Designing a minibinder against a bacterial HicB-like antitoxin

The binder covers a surface formed by several strands, an adjacent helix and nearby loops. This surface belongs to a bacterial protein containing the HicB-like antitoxin domain of a toxin-antitoxin system.

Target sequence: MLKSLLPIMIEKDEDGVYVVECPVFSGCYSQGKTMDEALKNIKEVITICLEEKENKKILKDYHPKELSFLTLSYA

Starting binder, 75 residues: SKIFLPRLLKGLGSEERRRRFVALVKKYVKANPTATAVEIGKLVVKEAKKDPLFADVKKVQLYVTAMLIVAHERS

Predicted structure:
């Protein structure tokens, strides 16, 4: 089975909830009370995203040479 | 969750669609007190896709919105 590497952005909100996003697919969000739960949930959302032909093509073409995440201060 | 839920609800479109979807999710939360947000999301989306009101809303949008409403209802 081929495995794909997808970026996951994770934020812990003011209530301590882990809010996650896979930015490769539009609307691909989830959350969980623990990191493990949030990651399990986003995998389910990704599976649903990949039922769409457009998203299958996006995944097939997704080959970043490098991934970086930064937080930027904006005023 | 607090940032994503209003955006996802607005993305459903009309106020009638938003109101009806929130009511549908609440119904399933009440009826399924031990079910996970994932399980409730799958049930809700299956029913919503039968309703012409939601026929043109993408499955993933309904699913993600449902999961966030479940989390909100149980917080």
């Amino acid at each position: 089975m081929l495995k794909s590497l997808l970026p996951i952005m994770i934020e812990k909100d003011e209530d301590g909830v882990y809010v996650v996003e896979c930015p490769v697919f539009s609307g691909c969000y989830s959350q969980g009370k623990t990191m493990d739960e949030a990651l399990k949930n986003i995998k389910e959302v990704i599976t649903i995203c990949l039922e769409e032909k457009e998203n299958k093509k996006i995944l097939k073409d997704y080959h970043p040479k490098e991934l970086s995440f930064l937080t930027l201060s904006y005023a | 969750s607090k940032i994503f839920l209003p955006r996802l609800l607005k993305g459903l479109g009309s106020e009638e669609r938003r109101r009806r979807f929130v009511a549908l999710v609440k119904k399933y939360v009440k009826a399924n007190p031990t079910a996970t947000a994932v399980e409730i999301g799958k049930l809700v989306v299956k029913e919503a896709k039968k309703d012409p009101l939601f026929a043109d809303v993408k499955k993933v949008q309904l699913y993600v919105t449902a999961m966030l409403i479940v989390a909100h209802e149980r917080s």

All structures here are generated by a model, and their binding outcomes are predicted, not measured. Each mutant is made by editing the incumbent, the best binder so far, and is compared with it.

What happens when Lys59, in the binder's fourth helix, changes to Tyr?

Prediction: The mutant is a poorer predicted binder, so the starting design stays. An aromatic ring replaces a flexible, positive side chain, but neither design is placed reliably on the target, so contacts cannot explain the result.

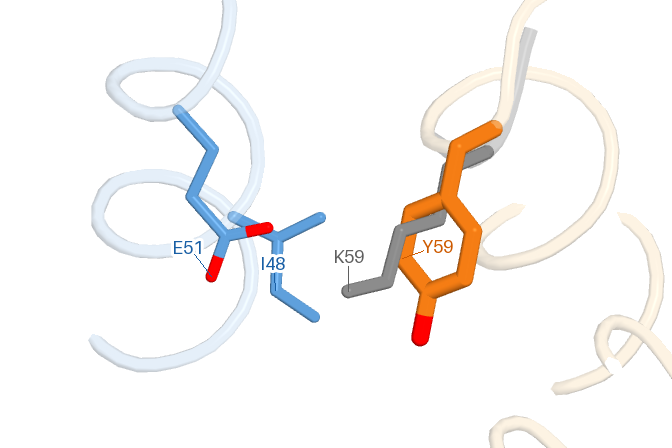
Lys59 to Tyr, with the old side chain gray, the new one orange, and target Ile48 and Glu51 blue. The close-ups each come from a single predicted structure, whose polar contacts are dashed; the text follows the consensus of the predictions, so the two can differ.

How does the binder fare with Phe4 to Ile in its first helix and Val64 to Phe in its fourth?

Prediction: Predicted affinity decreases, and both edits are dropped. One position loses a ring as the other gains one. With no trustworthy pose before or after, the cause remains open.

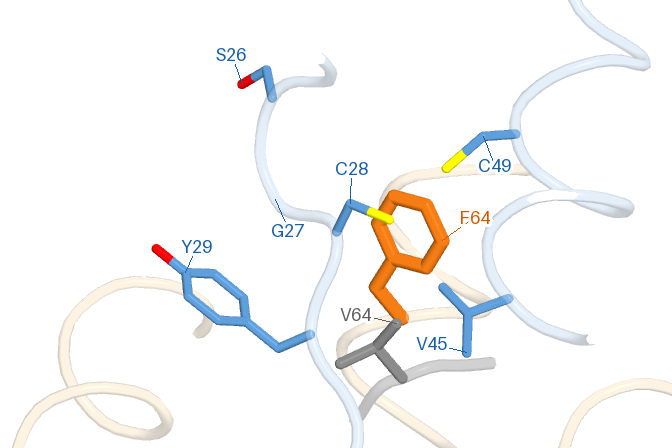
Val64 to Phe, with target Tyr29, Val45 and Cys49.

What about Val64 to Tyr alone?

Prediction: This mutant is predicted to bind worse and is set aside. Position 64 may lack room for an aromatic ring, although the poses are too uncertain to show this.

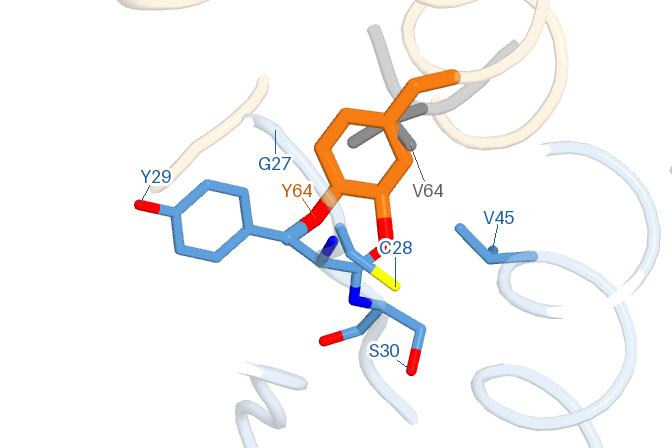
Val64 to Tyr, with target Gly27, Tyr29 and Val45.

What follows from Ile3 to Arg and Leu8 to Ala, both in the first helix?

Prediction: Predicted affinity increases greatly, and this mutant becomes the incumbent. The binder now has a well-defined pose. Arg3 forms a salt bridge with target Glu11, while Ala8 rests against target Tyr29 and makes a backbone hydrogen bond to it. Charge pairing, reduced bulk or both could account for the gain.

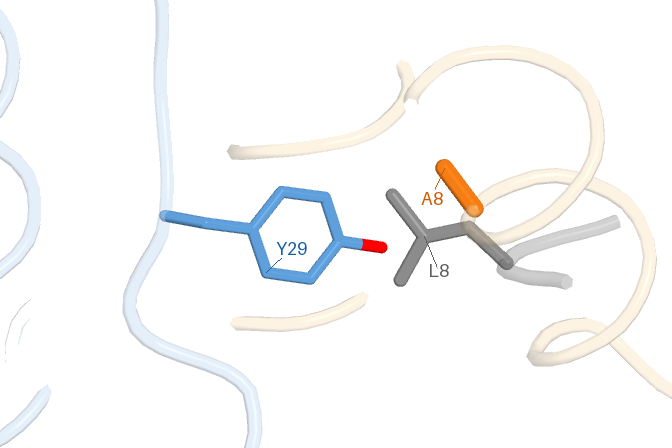
Leu8 to Ala, with target Tyr29.

How do Phe4 to Leu and Val64 to Ser perform together?

Prediction: They give a much poorer predicted binder, and the incumbent stays. Leu4 keeps the contacts with target Val19 and Tyr29 but loses Ser30. Ser64 hydrogen bonds to the target backbone at Gly27 and Tyr29, yet gives up valine's contact with Val45. The salt bridge from binder Lys58 also shifts from target Glu52 to Glu54. Lost nonpolar packing may outweigh the new bonds, but this mutant cannot separate the edits.

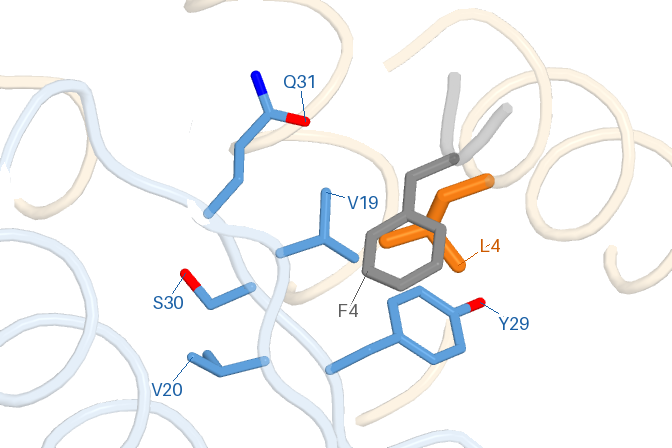
Phe4 to Leu, with target Val19, Tyr29 and Ser30.

What does Lys59 to Leu do?

Prediction: Predicted affinity decreases, so lysine remains. Lys59 lies against target Ile48 and pairs with Glu51, whereas leucine makes no lasting contact. Salt bridges to target Glu44 and Glu52 also disappear. Lysine seems to suit this spot by combining a hydrocarbon stem with a charged tip.

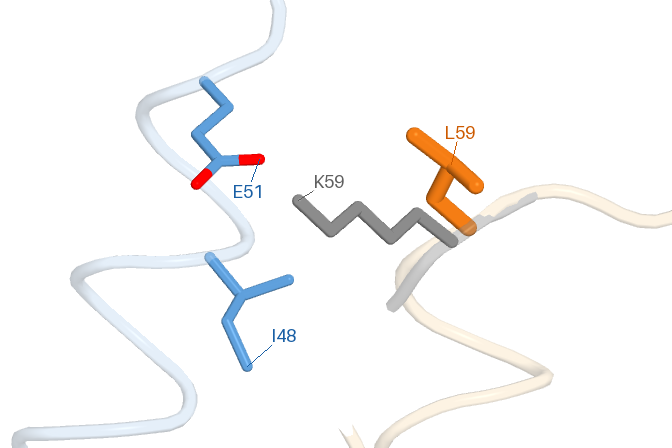
Lys59 to Leu, with target Ile48 and Glu51.

In the third helix, what is the effect of Val38 to Lys?

Prediction: The mutant is predicted to bind worse, and valine is kept. Both side chains touch target Glu44, and lysine adds a salt bridge to it. The contacts do not explain the decline, but they show that an extra charge pair need not help.

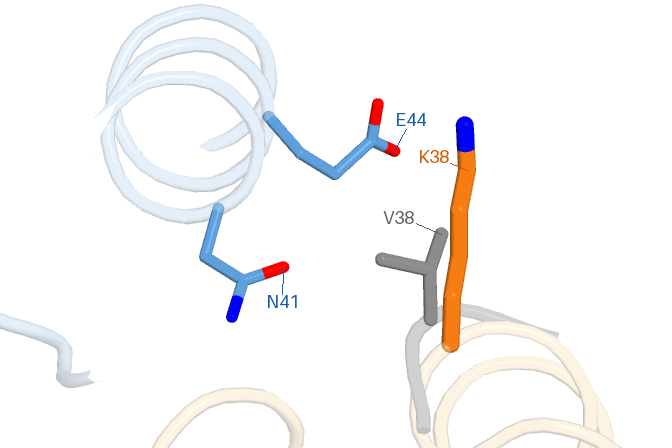
Val38 to Lys, with target Asn41 and Glu44.

How does Arg3 to Tyr compare with the incumbent?

Prediction: Predicted affinity decreases sharply, so arginine stays. The salt bridge to target Glu11 vanishes, and tyrosine finds no steady partner. Binder Phe4 also loses target Ser30, and binder Arg7 loses target Tyr29. This single edit suggests that Arg3 helps seat the first helix.

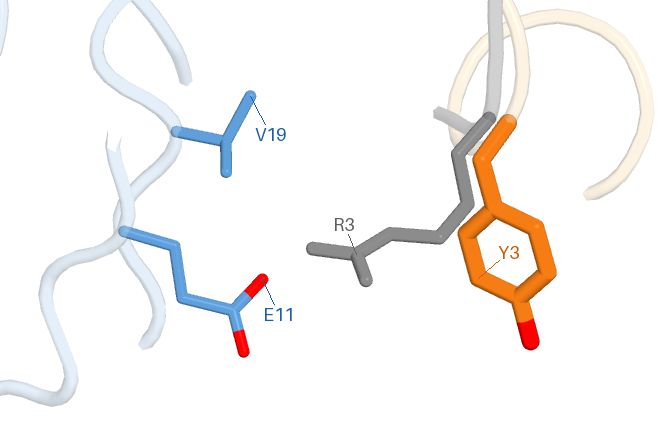
Arg3 to Tyr, with target Glu11 and Val19.

What if Arg3 to Gln is combined with Lys58 to Gln, in a binder loop?

Prediction: This is a far poorer predicted binder and is discarded. Neutral glutamines cannot form the salt bridges that Arg3 and Lys58 make with target Glu11 and Glu52, and the pose becomes uncertain. Lost charge is a plausible cause, though each edit's share is unknown.

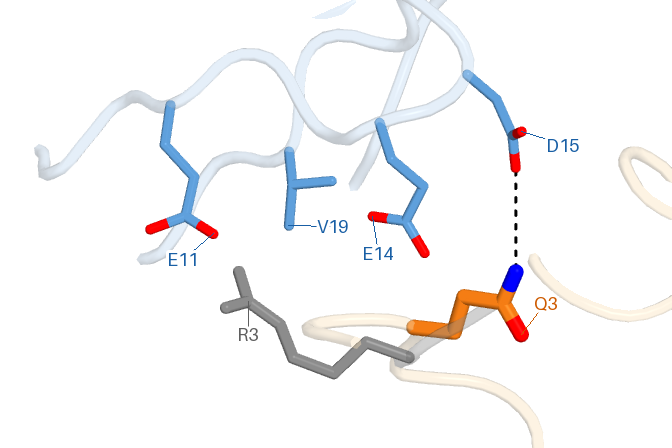
Arg3 to Gln, with target Glu11, Glu14, Asp15 and Val19.

What comes of Gly41 to Thr in the third helix?

Prediction: Predicted affinity is about the same, and the incumbent stands. Neither residue steadily touches the target, which may explain the tolerance. Elsewhere, binder Ser1 and Val38 lose contacts with target Asp13 and Glu44 at no evident cost.

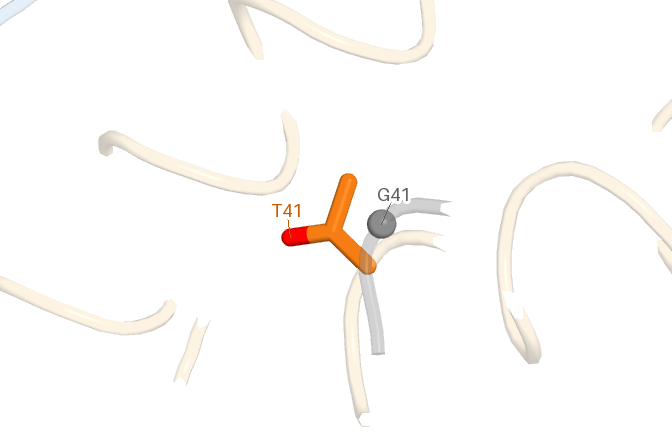
Gly41 to Thr, with no target residue near enough to draw.

What does Phe4 to Leu do by itself?

Prediction: The mutant is predicted to bind better and becomes the incumbent. Leucine retains target Val19 and Tyr29 and trades Ser30 for Gln31, although binder Ala8 stops resting on Tyr29. The smaller nonpolar side chain may fit these strands more comfortably. This also points to Val64 to Ser as the harmful edit in the earlier pair.

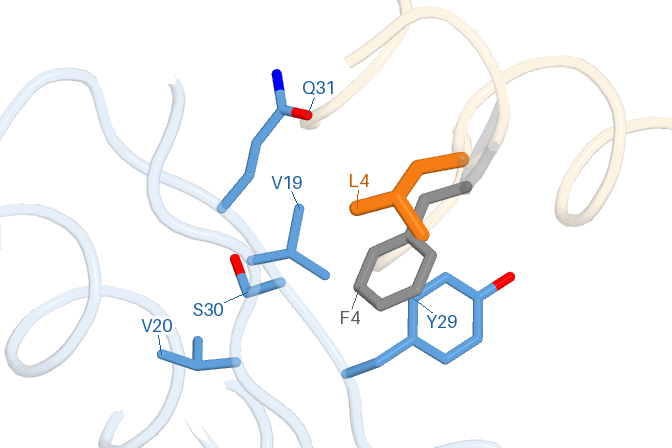
Phe4 to Leu, with target Val19, Tyr29 and Gln31.

What results from Lys2 to Arg in the opening loop and Tyr63 to Phe in the fourth helix?

Prediction: Predicted affinity increases, and both edits carry forward. Lys2 only grazes target Asp13 and Asp15, while arginine settles against Asp15 in a salt bridge. Phe63 sheds a hydroxyl but keeps the contacts with target Glu44, Val45 and Ile48. Either the new bridge or the less polar ring could help.

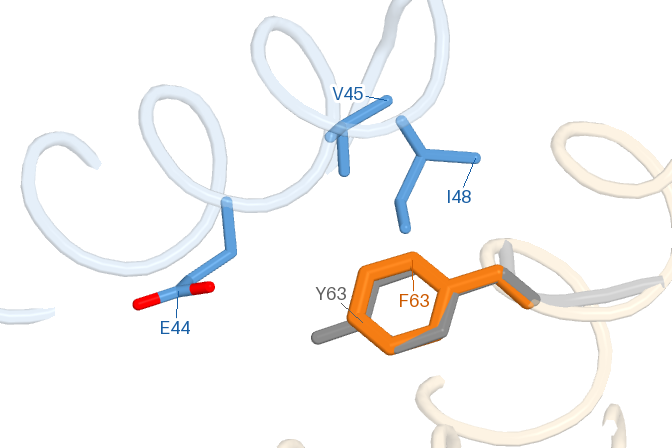
Tyr63 to Phe, with target Glu44, Val45 and Ile48.

How does the binder respond to Val38 to Glu with Val64 to Thr?

Prediction: It is predicted to bind much worse, so both valines stay. Glu38 brings a negative charge to the contact with target Glu44. Thr64 gains a hydrogen bond to the backbone of target Gly27 but, like serine, loses Val45. Salt bridges to target Glu44 and Glu52 also break. Repulsion and lost packing may both contribute.

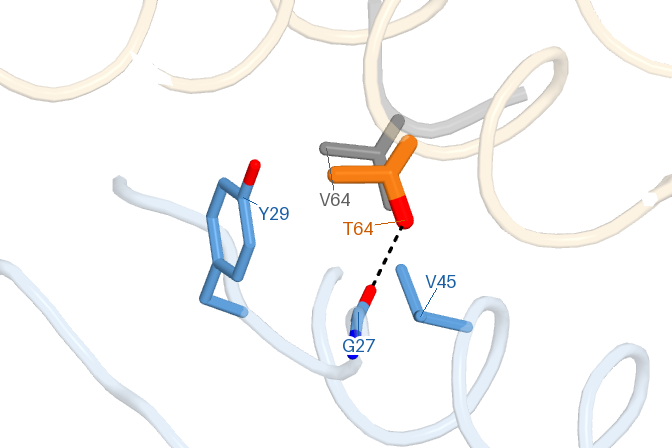
Val64 to Thr, with target Gly27, Tyr29 and Val45.

What about Ser1 to Gln at the binder's tip and Leu68 to Thr in the fourth helix?

Prediction: Predicted affinity hardly changes, and neither edit is kept. Gln1 touches target Glu14 in place of serine's hydrogen bonds to Asp13 and Gln31. Thr68 retains little of leucine's contact with target Gln31, and binder Arg2 loses its salt bridge. New packing by binder Lys58 and Ala71 on target Glu52 and Gln31 may compensate.

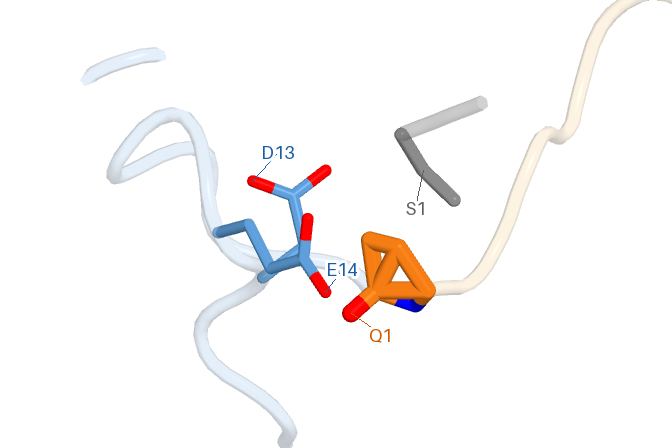
Ser1 to Gln, with target Asp13 and Glu14 and the old binder superimposed on the new pose.

What happens with Phe63 to Leu and Leu68 to Arg?

Prediction: Predicted affinity decreases steeply, leaving the incumbent in place. Leu63 holds target Val45 and Ile48 but loses Glu44, and Arg68 only brushes target Gln31. Binder Lys59 also stops lying against target Ile48 and Glu51. The fourth helix may sit less snugly, through either edit or both.

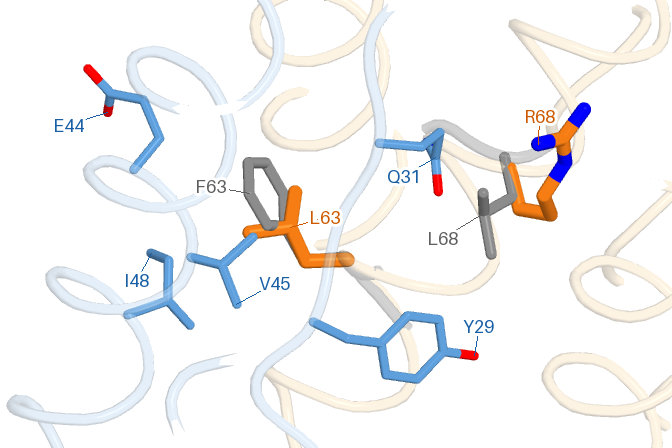
Phe63 to Leu and Leu68 to Arg, with target Gln31, Glu44, Val45 and Ile48.

How does Ile69 to Phe, also in the fourth helix, fare?

Prediction: The mutant is predicted to bind about equally well, so isoleucine stays. Neither side chain engages the target consistently, which may be why the ring is tolerated, even though binder Lys59 and Val60 lose contact with target Ile48.

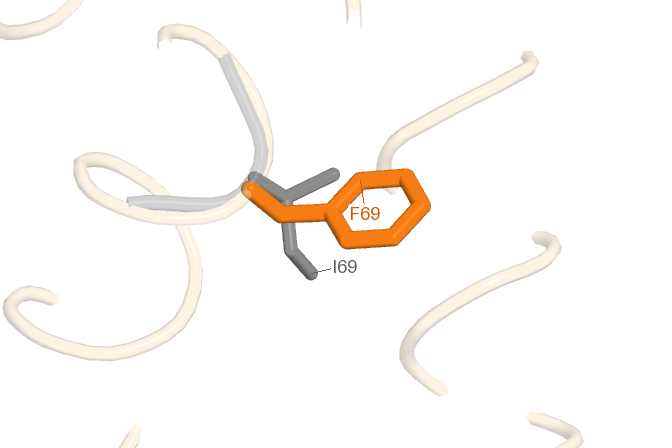
Ile69 to Phe, with no target residue close enough to show.

The best design overall carries Lys2 to Arg, Ile3 to Arg, Phe4 to Leu, Leu8 to Ala and Tyr63 to Phe. It is a far better predicted binder than the start and has a confidently modelled interface.

Final sequence: SRRLLPRALKGLGSEERRRRFVALVKKYVKANPTATAVEIGKLVVKEAKKDPLFADVKKVQLFVTAMLIVAHERS

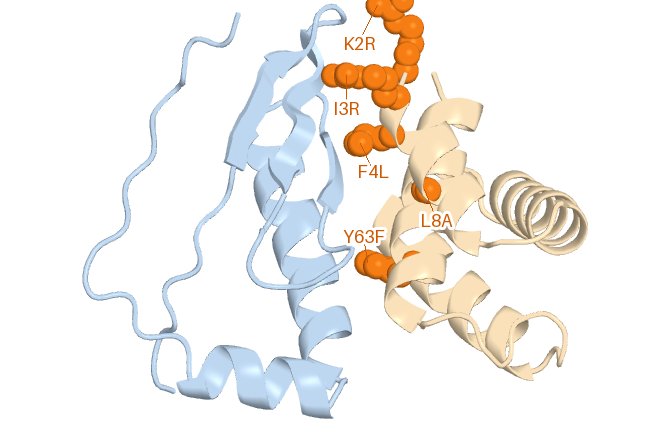
The final complex, with the target pale blue, the binder pale orange, and side chains that differ from the start as orange spheres.

For this target, the predictions favor a nonpolar core bordered by positive charges. In the core, they favor binder Leu4 against target Val19, Tyr29 and Gln31, and a compact Val64 against target Tyr29 and Val45. Binder Val60 and Phe63 cover the target helix around Ile48, where a ring at position 63 may help.

Around this core, binder Arg2, Arg7, Lys42, Lys58 and Lys59 pair with target Asp15, Glu21, Glu44, Glu52 and Glu51, respectively. Arginine is also favored at binder position 3, although its bridge to target Glu11 is not among the final design's steady contacts.

The predictions argue against removing the charge at binder positions 3 or 59, against polar or aromatic side chains at 64, and against either charge at 38, though some of this evidence comes from paired edits. Binder positions 41 and 69 make no steady contact and accept the edits tried without predicted gain.